Reading the interface of a minibinder against a DUF6438 protein

The surface this binder covers is a set of β-strands bordered by loops and a little helix, where aromatic, small polar and charged side chains lie side by side. It belongs to a DUF6438 domain-containing protein from unclassified Fulvivirgaceae, and the sequence shown may be just one domain. All structures and binding effects here are computed, not measured in a laboratory.

Target sequence: MRKTNLLIILISILISCRATKEEIDSDVVISMQKTNCLGNCPVYTIDIYESGLVILDGKENIDKLGEFKIKLSKNELKRLIDLFNAHDFFSFEEKYISNMTDLPTTYLYFADDNRRKRVMDYDGAPESLKKLESEVAKLIQIPNWKKVKRGS

Starting binder sequence: QEEQRRRLERQMEQLLREAEEHQRQRRQGQQQQQQQQPLPFSDEEVERVLREAARLDHQMRNEAQWIKHNLKRIYRAQDREFPDLDDLQ

Structure prediction before any mutation:
């Protein structure tokens, strides 16, 4: 009985670890990073995987500090991907910069089967790019995020 | 970004060289009690160069954090231990 219970526990731990690894082993399709500024800007990264897994890593000035995860439905993920395509993401400049100081930087990444691109948005980006950034940021507010325990 | 960084480094070096030459001339005039000459650059020029340097430094730190984040994600996906880089600034 104790040996059987120990075996079930060990198998459950191995299965859980492998399932998590397989979800994060899929490709990242969308990623956004927000950096610090002179004020109280939120600092975080959101990674969205082809599997629908989303990892939020909150660093500063955000209610969710540390690592959180949630799973998007296939329809929710498709909607975001369709939005990036509708805004012609691959046609943006690689960088939007200015001589202003003390602004945060937003890095936005998108990949499809053939192309991948990262856009650096410091200042002066078009409204269509700002819309994509806003739609990704809205994911932070959806319910049922789960804390990821990693010992950091 | 590389060419922008190199241009800024030359501007900072130029400001320092001008300040050092001014200081040498002042020391020579100190024994002759000459009036102090104005610096060959304005406070506004100094401020502009130092603000641009701070902005570029901040930008490079952001780039490093992007690289670090994505490498950590990839290492984790491969069951690799990521190097301990606690002192990245």
């Amino acid at each position: 009985m104790r040996k059987t219970n120990l075996l079930i526990i060990l198998i459950s731990i191995l299965i859980s670890c492998r399932a998590t690894k397989e979800e994060i082993d899929s490709d990242v399709v969308i990623s956004m990073q927000k950096t610090n500024c002179l004020g109280n800007c939120p600092v975080y990264t959101i990674d969205i995987y082809e599997s629908g897994l989303v990892i939020l890593d909150g660093k500063e000035n955000i209610d969710k500090l540390g690592e959180f995860k949630i799973k998007l439905s296939k329809n929710e993920l498709k909607r975001l991907i369709d939005l990036f395509n509708a805004h012609d993401f691959f046609s943006f400049e690689e960088k939007y910069i200015s001589n202003m100081t003390d602004l945060p930087t937003t890095y936005l990444y998108f990949a499809d089967d053939n192309r991948r691109k990262r856009v650096m948005d410091y200042d002066g980006a078009p409204e269509s790019l700002k819309k994509l950034e806003s739609e990704v940021a809205k994911l932070i507010q959806i319910p049922n995020w789960k804390k990821v325990k990693r010992g950091s | 970004q590389e060419e922008q960084r190199r241009r800024l480094e030359r501007q900072m070096e130029q400001l320092l060289r001008e300040a050092e030459e001014h200081q040498r001339q002042r020391r020579q005039g100190q024994q002759q009690q000459q009036q102090q000459q104005p610096l060959p650059f304005s406070d506004e020029e100094v401020e502009r160069v130092l603000r641009e340097a701070a902005r570029l430094d901040h930008q490079m730190r952001n780039e490093a954090q992007w690289i670090k984040h994505n490498l950590k994600r990839i290492y984790r996906a491969q069951d690799r231990e990521f190097p301990d880089l606690d002192d990245l600034q």

The 89-residue binder meets the target mainly through its third helix. Each mutant is made from the running best and compared with it, beginning with the starting design. Substitutions always refer to binder residues.

Is Gln65 to Leu, together with Arg73 to Phe, likely to gain or lose affinity? Prediction: likely to lose it. Both sit in helix 3, where Gln65 grazes target Gln33 and Arg73 packs against target Val28 and Tyr49. The mutant has no reliable modelled pose. Phe might seem to suit those partners, but it lacks the reach and charge of Arg. Either substitution could be responsible.

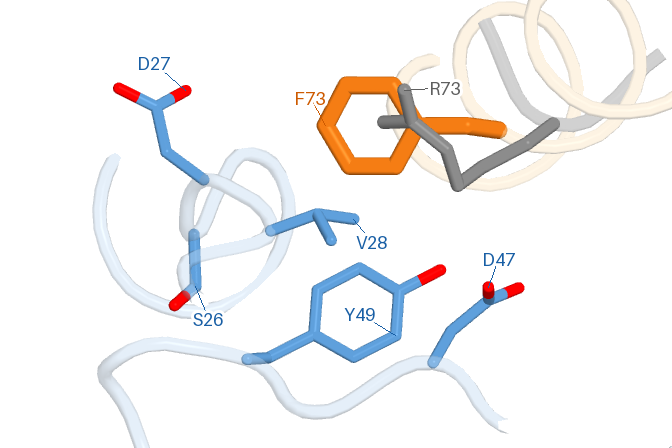
Arg73 to Phe near target Val28, Asp47 and Tyr49, with the old side chain gray, the new one orange and target residues blue. Throughout, dashed lines are the polar contacts of just the one model drawn; the text goes by what most predictions agree on, which may be fewer bonds.

What happens to binding with Ala77 to Leu? Prediction: it likely goes down. This helix 3 alanine lightly brushes target Lys21, Ile24 and Asp25. Leu cannot be placed with confidence, but a larger, greasy side chain may crowd that partly charged edge.

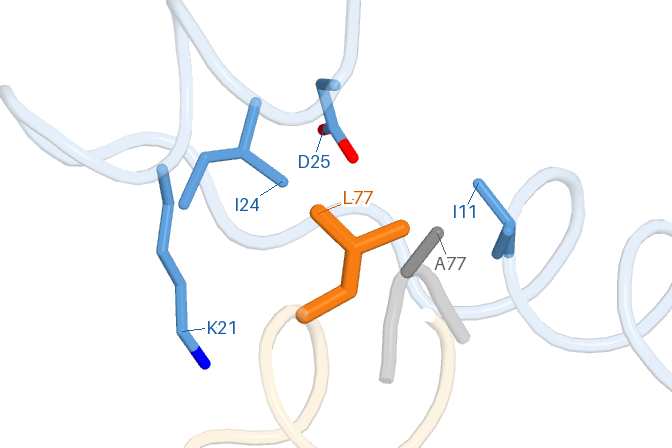
Ala77 to Leu beside target Lys21, Ile24 and Asp25.

Does Glu63 to Gln, combined with Ala77 to Leu, favour or disfavour binding? Prediction: it disfavours binding. Glu63, in helix 3, packs against and hydrogen-bonds to target Tyr107 and forms a salt bridge with target Arg118. Neutral Gln cannot keep that charge pair. The pose is uncertain, however, and Leu77 is already unfavourable alone, so the cost of Gln63 is unknown.

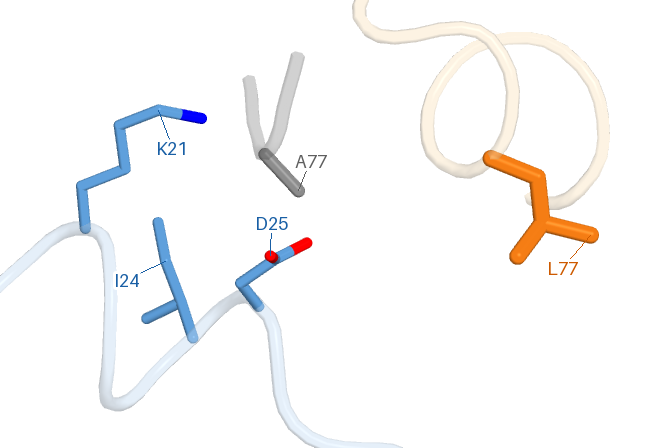
Ala77 to Leu, laid onto the earlier pose, with target Lys21, Ile24 and Asp25.

Is binding increased, decreased or unchanged by Arg55 to Tyr? Prediction: decreased. From helix 2, Arg55 skims target residues Ser98 to Thr101 and Tyr122. No dependable pose emerges for the mutant, and such faint contacts do not explain the loss.

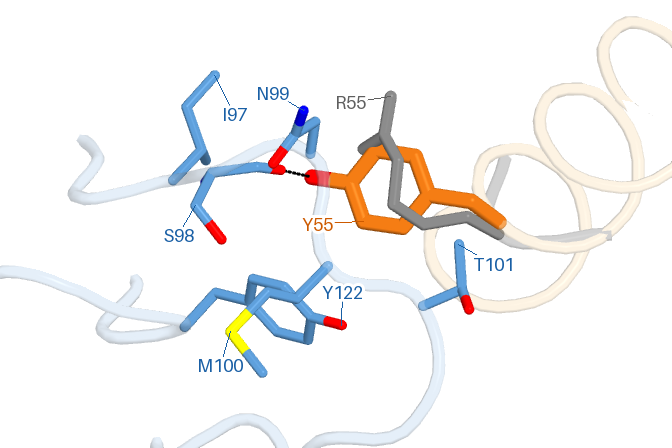
Arg55 to Tyr near target Ser98, Asn99, Met100, Thr101 and Tyr122.

Is the mutant with Arg51 to Ser and Asn62 to Trp a poorer binder than the running best? Prediction: yes, a poorer binder. Arg51, in helix 2, only grazes target Thr101. Asn62, in helix 3, hydrogen-bonds to target Thr35 and packs against it and Tyr107. Trp may be too large there, though the docking is unresolved and the substitutions cannot be separated.

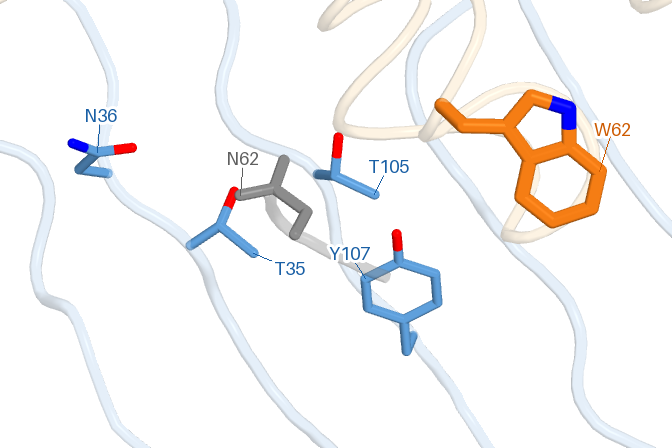
Asn62 to Trp, laid onto the earlier pose, with target Thr35, Thr105 and Tyr107.

Is Trp66 to Tyr likely to gain or lose affinity? Prediction: likely to lose it. Trp66 lies in the middle of the helix 3 contact, against target Gln33, Tyr107, Tyr109 and Arg118. The mutant's placement is unclear, but a single ring plausibly covers less of this broad patch than the double ring does.

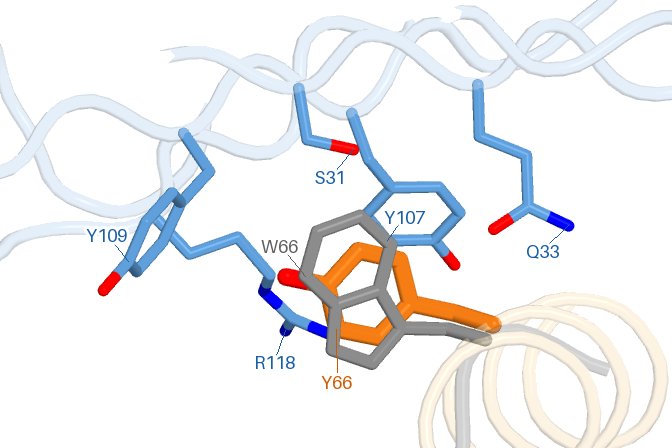
Trp66 to Tyr among target Gln33, Tyr107, Tyr109 and Arg118.

What happens to binding with His69 to Phe? Prediction: it likely falls. His69, in helix 3, rests on target Thr45 and Asp47 and hydrogen-bonds to the latter. Phe keeps a ring but cannot make that bond, which may be why binding suffers, although the mutant gives no trustworthy pose.

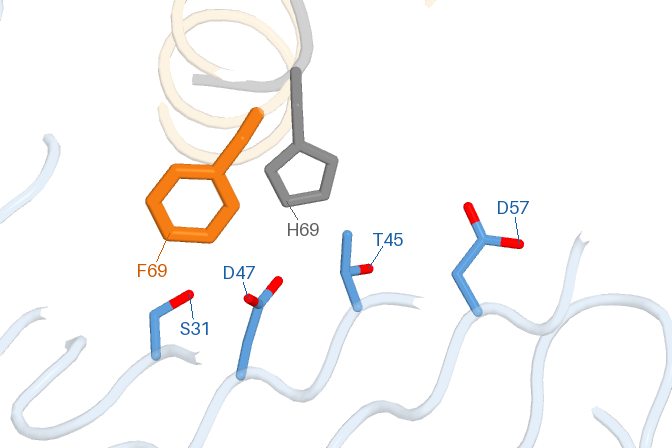
His69 to Phe beside target Thr45 and Asp47.

Does Arg76 to Trp favour or disfavour binding? Prediction: it does neither. Arg76, in helix 3, packs on target Ile24 and pairs with target Glu67, but lies near the like-charged target Arg150. Trp instead packs against target Thr20, Ile24, Ile55 and Arg150. Elsewhere, binder Asn62 gains a hydrogen bond to target Thr105, while binder Lys72 comes close to target Lys59. Gains and losses appear to cancel, and Arg76 is kept.

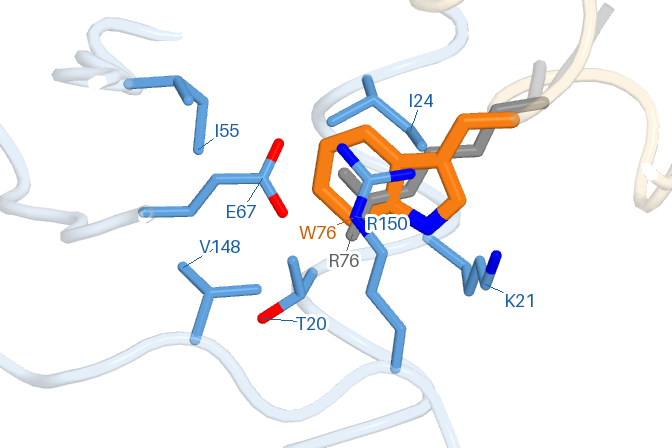
Arg76 to Trp with target Thr20, Ile24, Ile55, Glu67 and Arg150.

Is binding increased, decreased or unchanged by Asn62 to Gln plus His69 to Asn? Prediction: decreased. Both helix 3 positions stay polar, but one side chain lengthens and the other shortens. Their hydrogen bonds to target Thr35 and Asp47 may depend on exact reach. With no settled pose, neither substitution can be singled out.

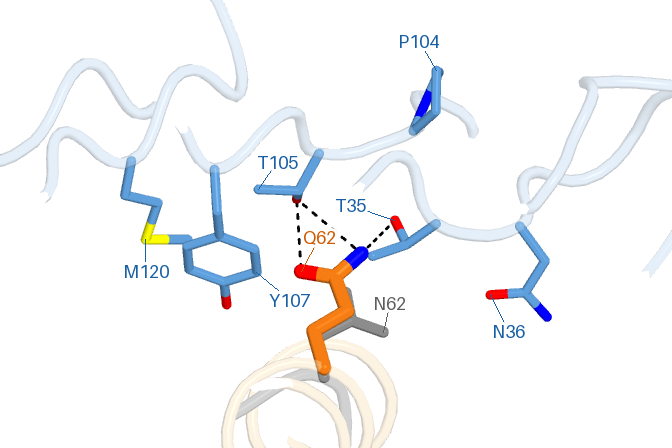
Asn62 to Gln near target Thr35, Thr105 and Tyr107.

Is the Gln65 to Arg mutant a poorer binder than the running best? Prediction: yes, poorer. Gln65 has only its light touch on target Gln33, and the position of Arg is uncertain. Both mutants altering this site fare worse, but the contacts do not say why.

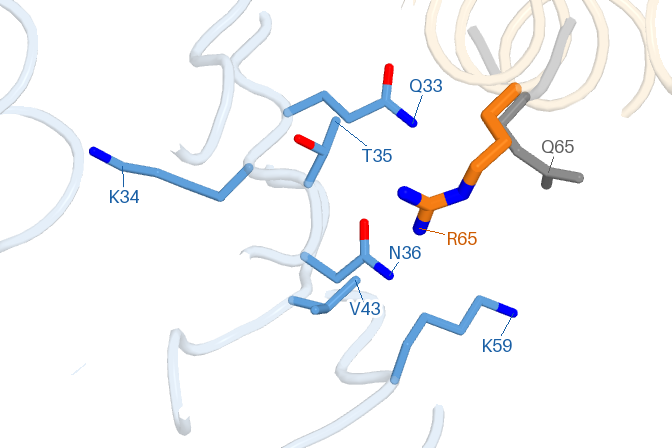
Gln65 to Arg near target Gln33, Lys34 and Lys59.

Is His58 to Trp likely to gain or lose affinity? Prediction: likely to lose it. His58, early in helix 3, hydrogen-bonds to Asn36 in a target loop. The bulkier Trp may not fit that polar contact, though no firm pose is available to confirm this.

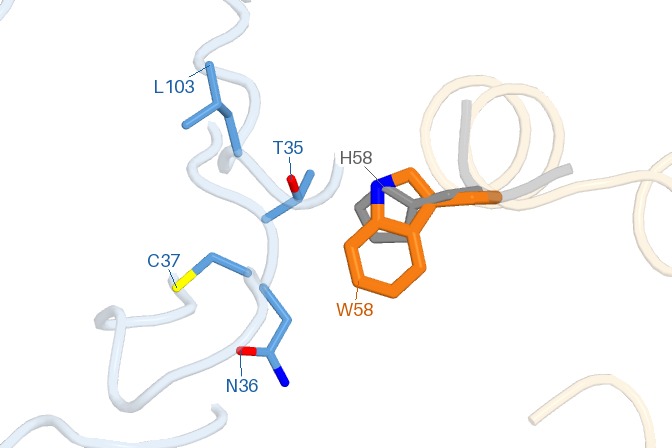
His58 to Trp beside target Thr35, Asn36 and Cys37.

What happens to binding with Asp79 to Tyr? Prediction: it likely stays put. Asp79, in the loop after helix 3, makes only glancing contact with target Lys21, so there may be little to lose. The mutant's pose is doubtful, and the starting design remains the running best.

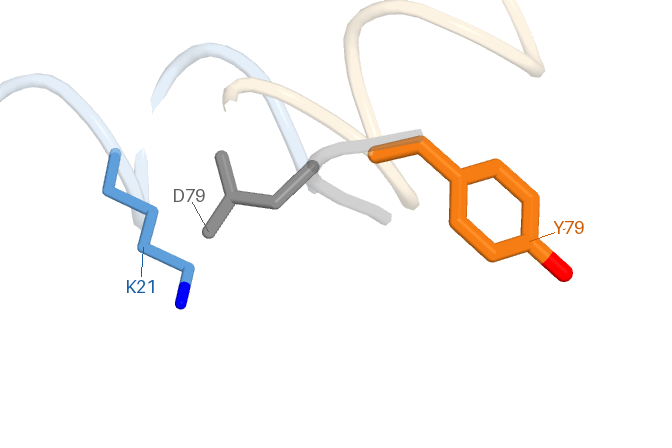
Asp79 to Tyr near target Lys21.

Does Gln59 to Leu favour or disfavour binding? Prediction: it strongly favours binding. Gln59, in helix 3, packs on target Met120, whereas Leu packs on target Tyr122. A nonpolar side chain probably suits this methionine and aromatic patch better than an amide. The pose also shifts, bringing helix 1 to target Asp25: binder Gln23 hydrogen-bonds to it, Arg26 forms a salt bridge, and Arg27 bonds to its backbone. Leu59 is carried forward in the new running best.

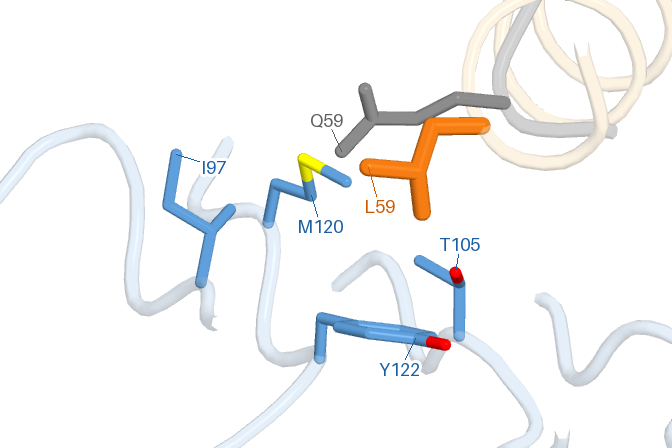
Gln59 to Leu with target Ile97, Thr105, Met120 and Tyr122.

Is binding increased, decreased or unchanged by Asp79 to Glu? Prediction: greatly decreased. In the shifted pose, Asp79 forms a salt bridge with target Lys21, and Glu forms it too. The contacts therefore do not explain the drop. The earlier tolerance of Tyr here belongs to a different running best and need not carry over.

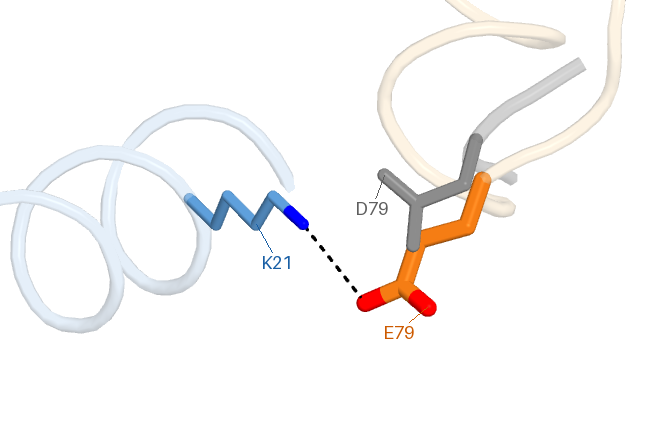
Asp79 to Glu beside target Lys21.

Is the mutant with Gln23 to Asn and Gln89 to Arg a poorer binder than the running best? Prediction: no, it is a better binder. In helix 1, the shorter Asn23 gives up the hydrogen bond to target Asp25 and merely brushes it. At the chain's end, Gln89 grazes target Lys59, while Arg89 has no lasting contact. Meanwhile binder His58 gains packing on target Thr101 and a hydrogen bond to Tyr122. The benefit may thus be indirect, and neither substitution can take sole credit. Both join the running best.

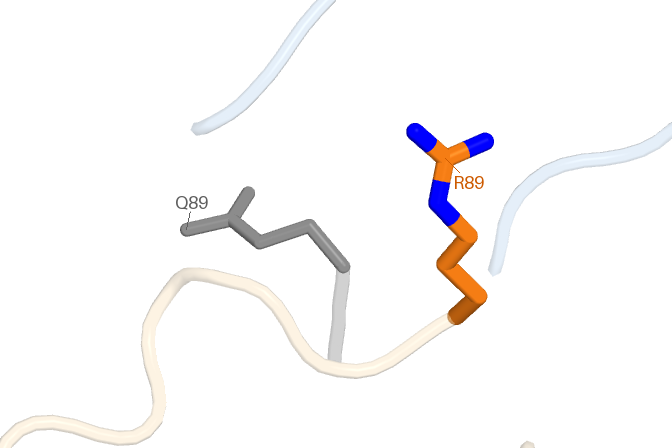
Gln89 to Arg, with the old binder laid onto the new pose and no target residue close enough to draw.

Is Arg24 to Gln, together with Arg80 to His, likely to gain or lose affinity? Prediction: likely to lose it. Binder Arg24, in helix 1, lies near target Arg116, and Gln removes that like-charge pairing without making a steady contact. Loop position 80 has no steady contact as either Arg or His. Relieving repulsion would ordinarily help, so the contacts leave this result unexplained.

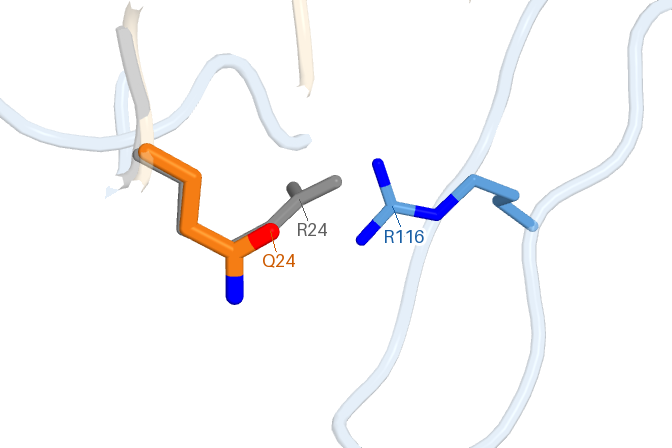
Arg24 to Gln near target Arg116.

What happens to binding with Asn62 to Pro? Prediction: it likely goes down. Pro still packs on target Thr35, Thr105 and Tyr107, but loses the hydrogen bonds Asn makes to both threonines. Binder His58 also loses its bond to target Tyr122. Pro may strain helix 3 as well. Alongside the Trp and Gln mutants, this suggests the site needs a short polar side chain.

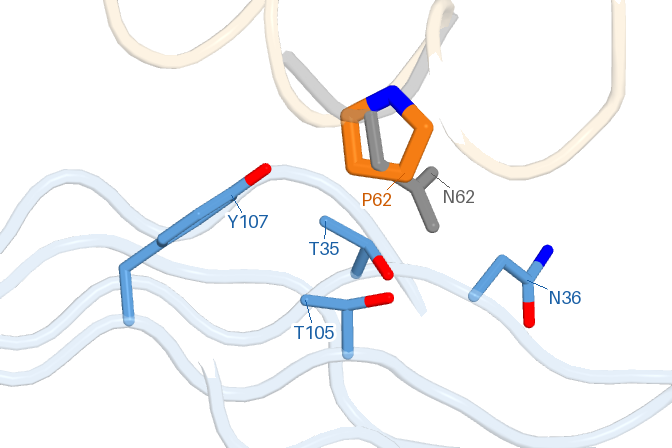
Asn62 to Pro with target Thr35, Thr105 and Tyr107.

The overall best design carries Gln23 to Asn, Gln59 to Leu and Gln89 to Arg. It is predicted to bind far better than the start, and its interface is modelled with confidence.

Final binder sequence: QEEQRRRLERQMEQLLREAEEHNRQRRQGQQQQQQQQPLPFSDEEVERVLREAARLDHLMRNEAQWIKHNLKRIYRAQDREFPDLDDLR

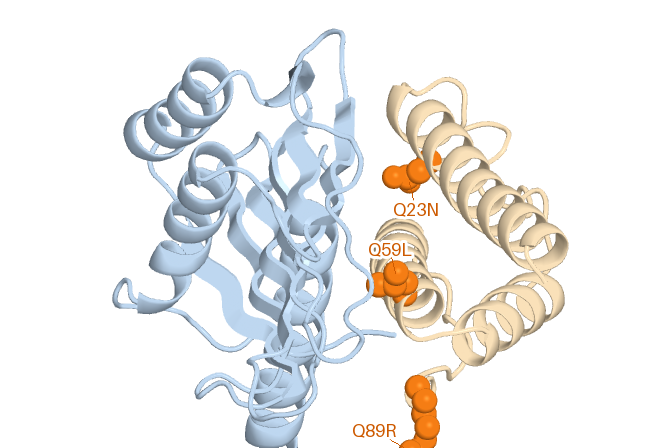
The final complex, with the target pale blue, the binder pale orange and side chains that differ from the start as orange spheres.

For this target, the predictions favour a helix laid across the strands with closely matched side chains. Binder position 59 wants a nonpolar residue such as Leu against target Met120 and Tyr122, and position 66 wants the broad ring of Trp beside target Tyr107 and Tyr109. Polar partners surround them: binder His58 for target Tyr122, Asn62 for Thr35 and Thr105, and His69 for Asp47. Binder Glu63 pairs with target Arg118 and binder Arg73 packs on target Val28 and Tyr49, though neither is tested alone.

At the edges, the favoured design pairs binder Glu9 with target Lys95, Arg26 with Asp25, Arg27 with Asp27, and Asp79 with Lys21. Position 76 accepts Arg or Trp in the starting design. The predictions argue against aromatic replacements at binder positions 55, 58 and 69, a smaller ring at 66, Pro at 62, Arg at 65, Leu at 77, and even the seemingly mild Glu at 79.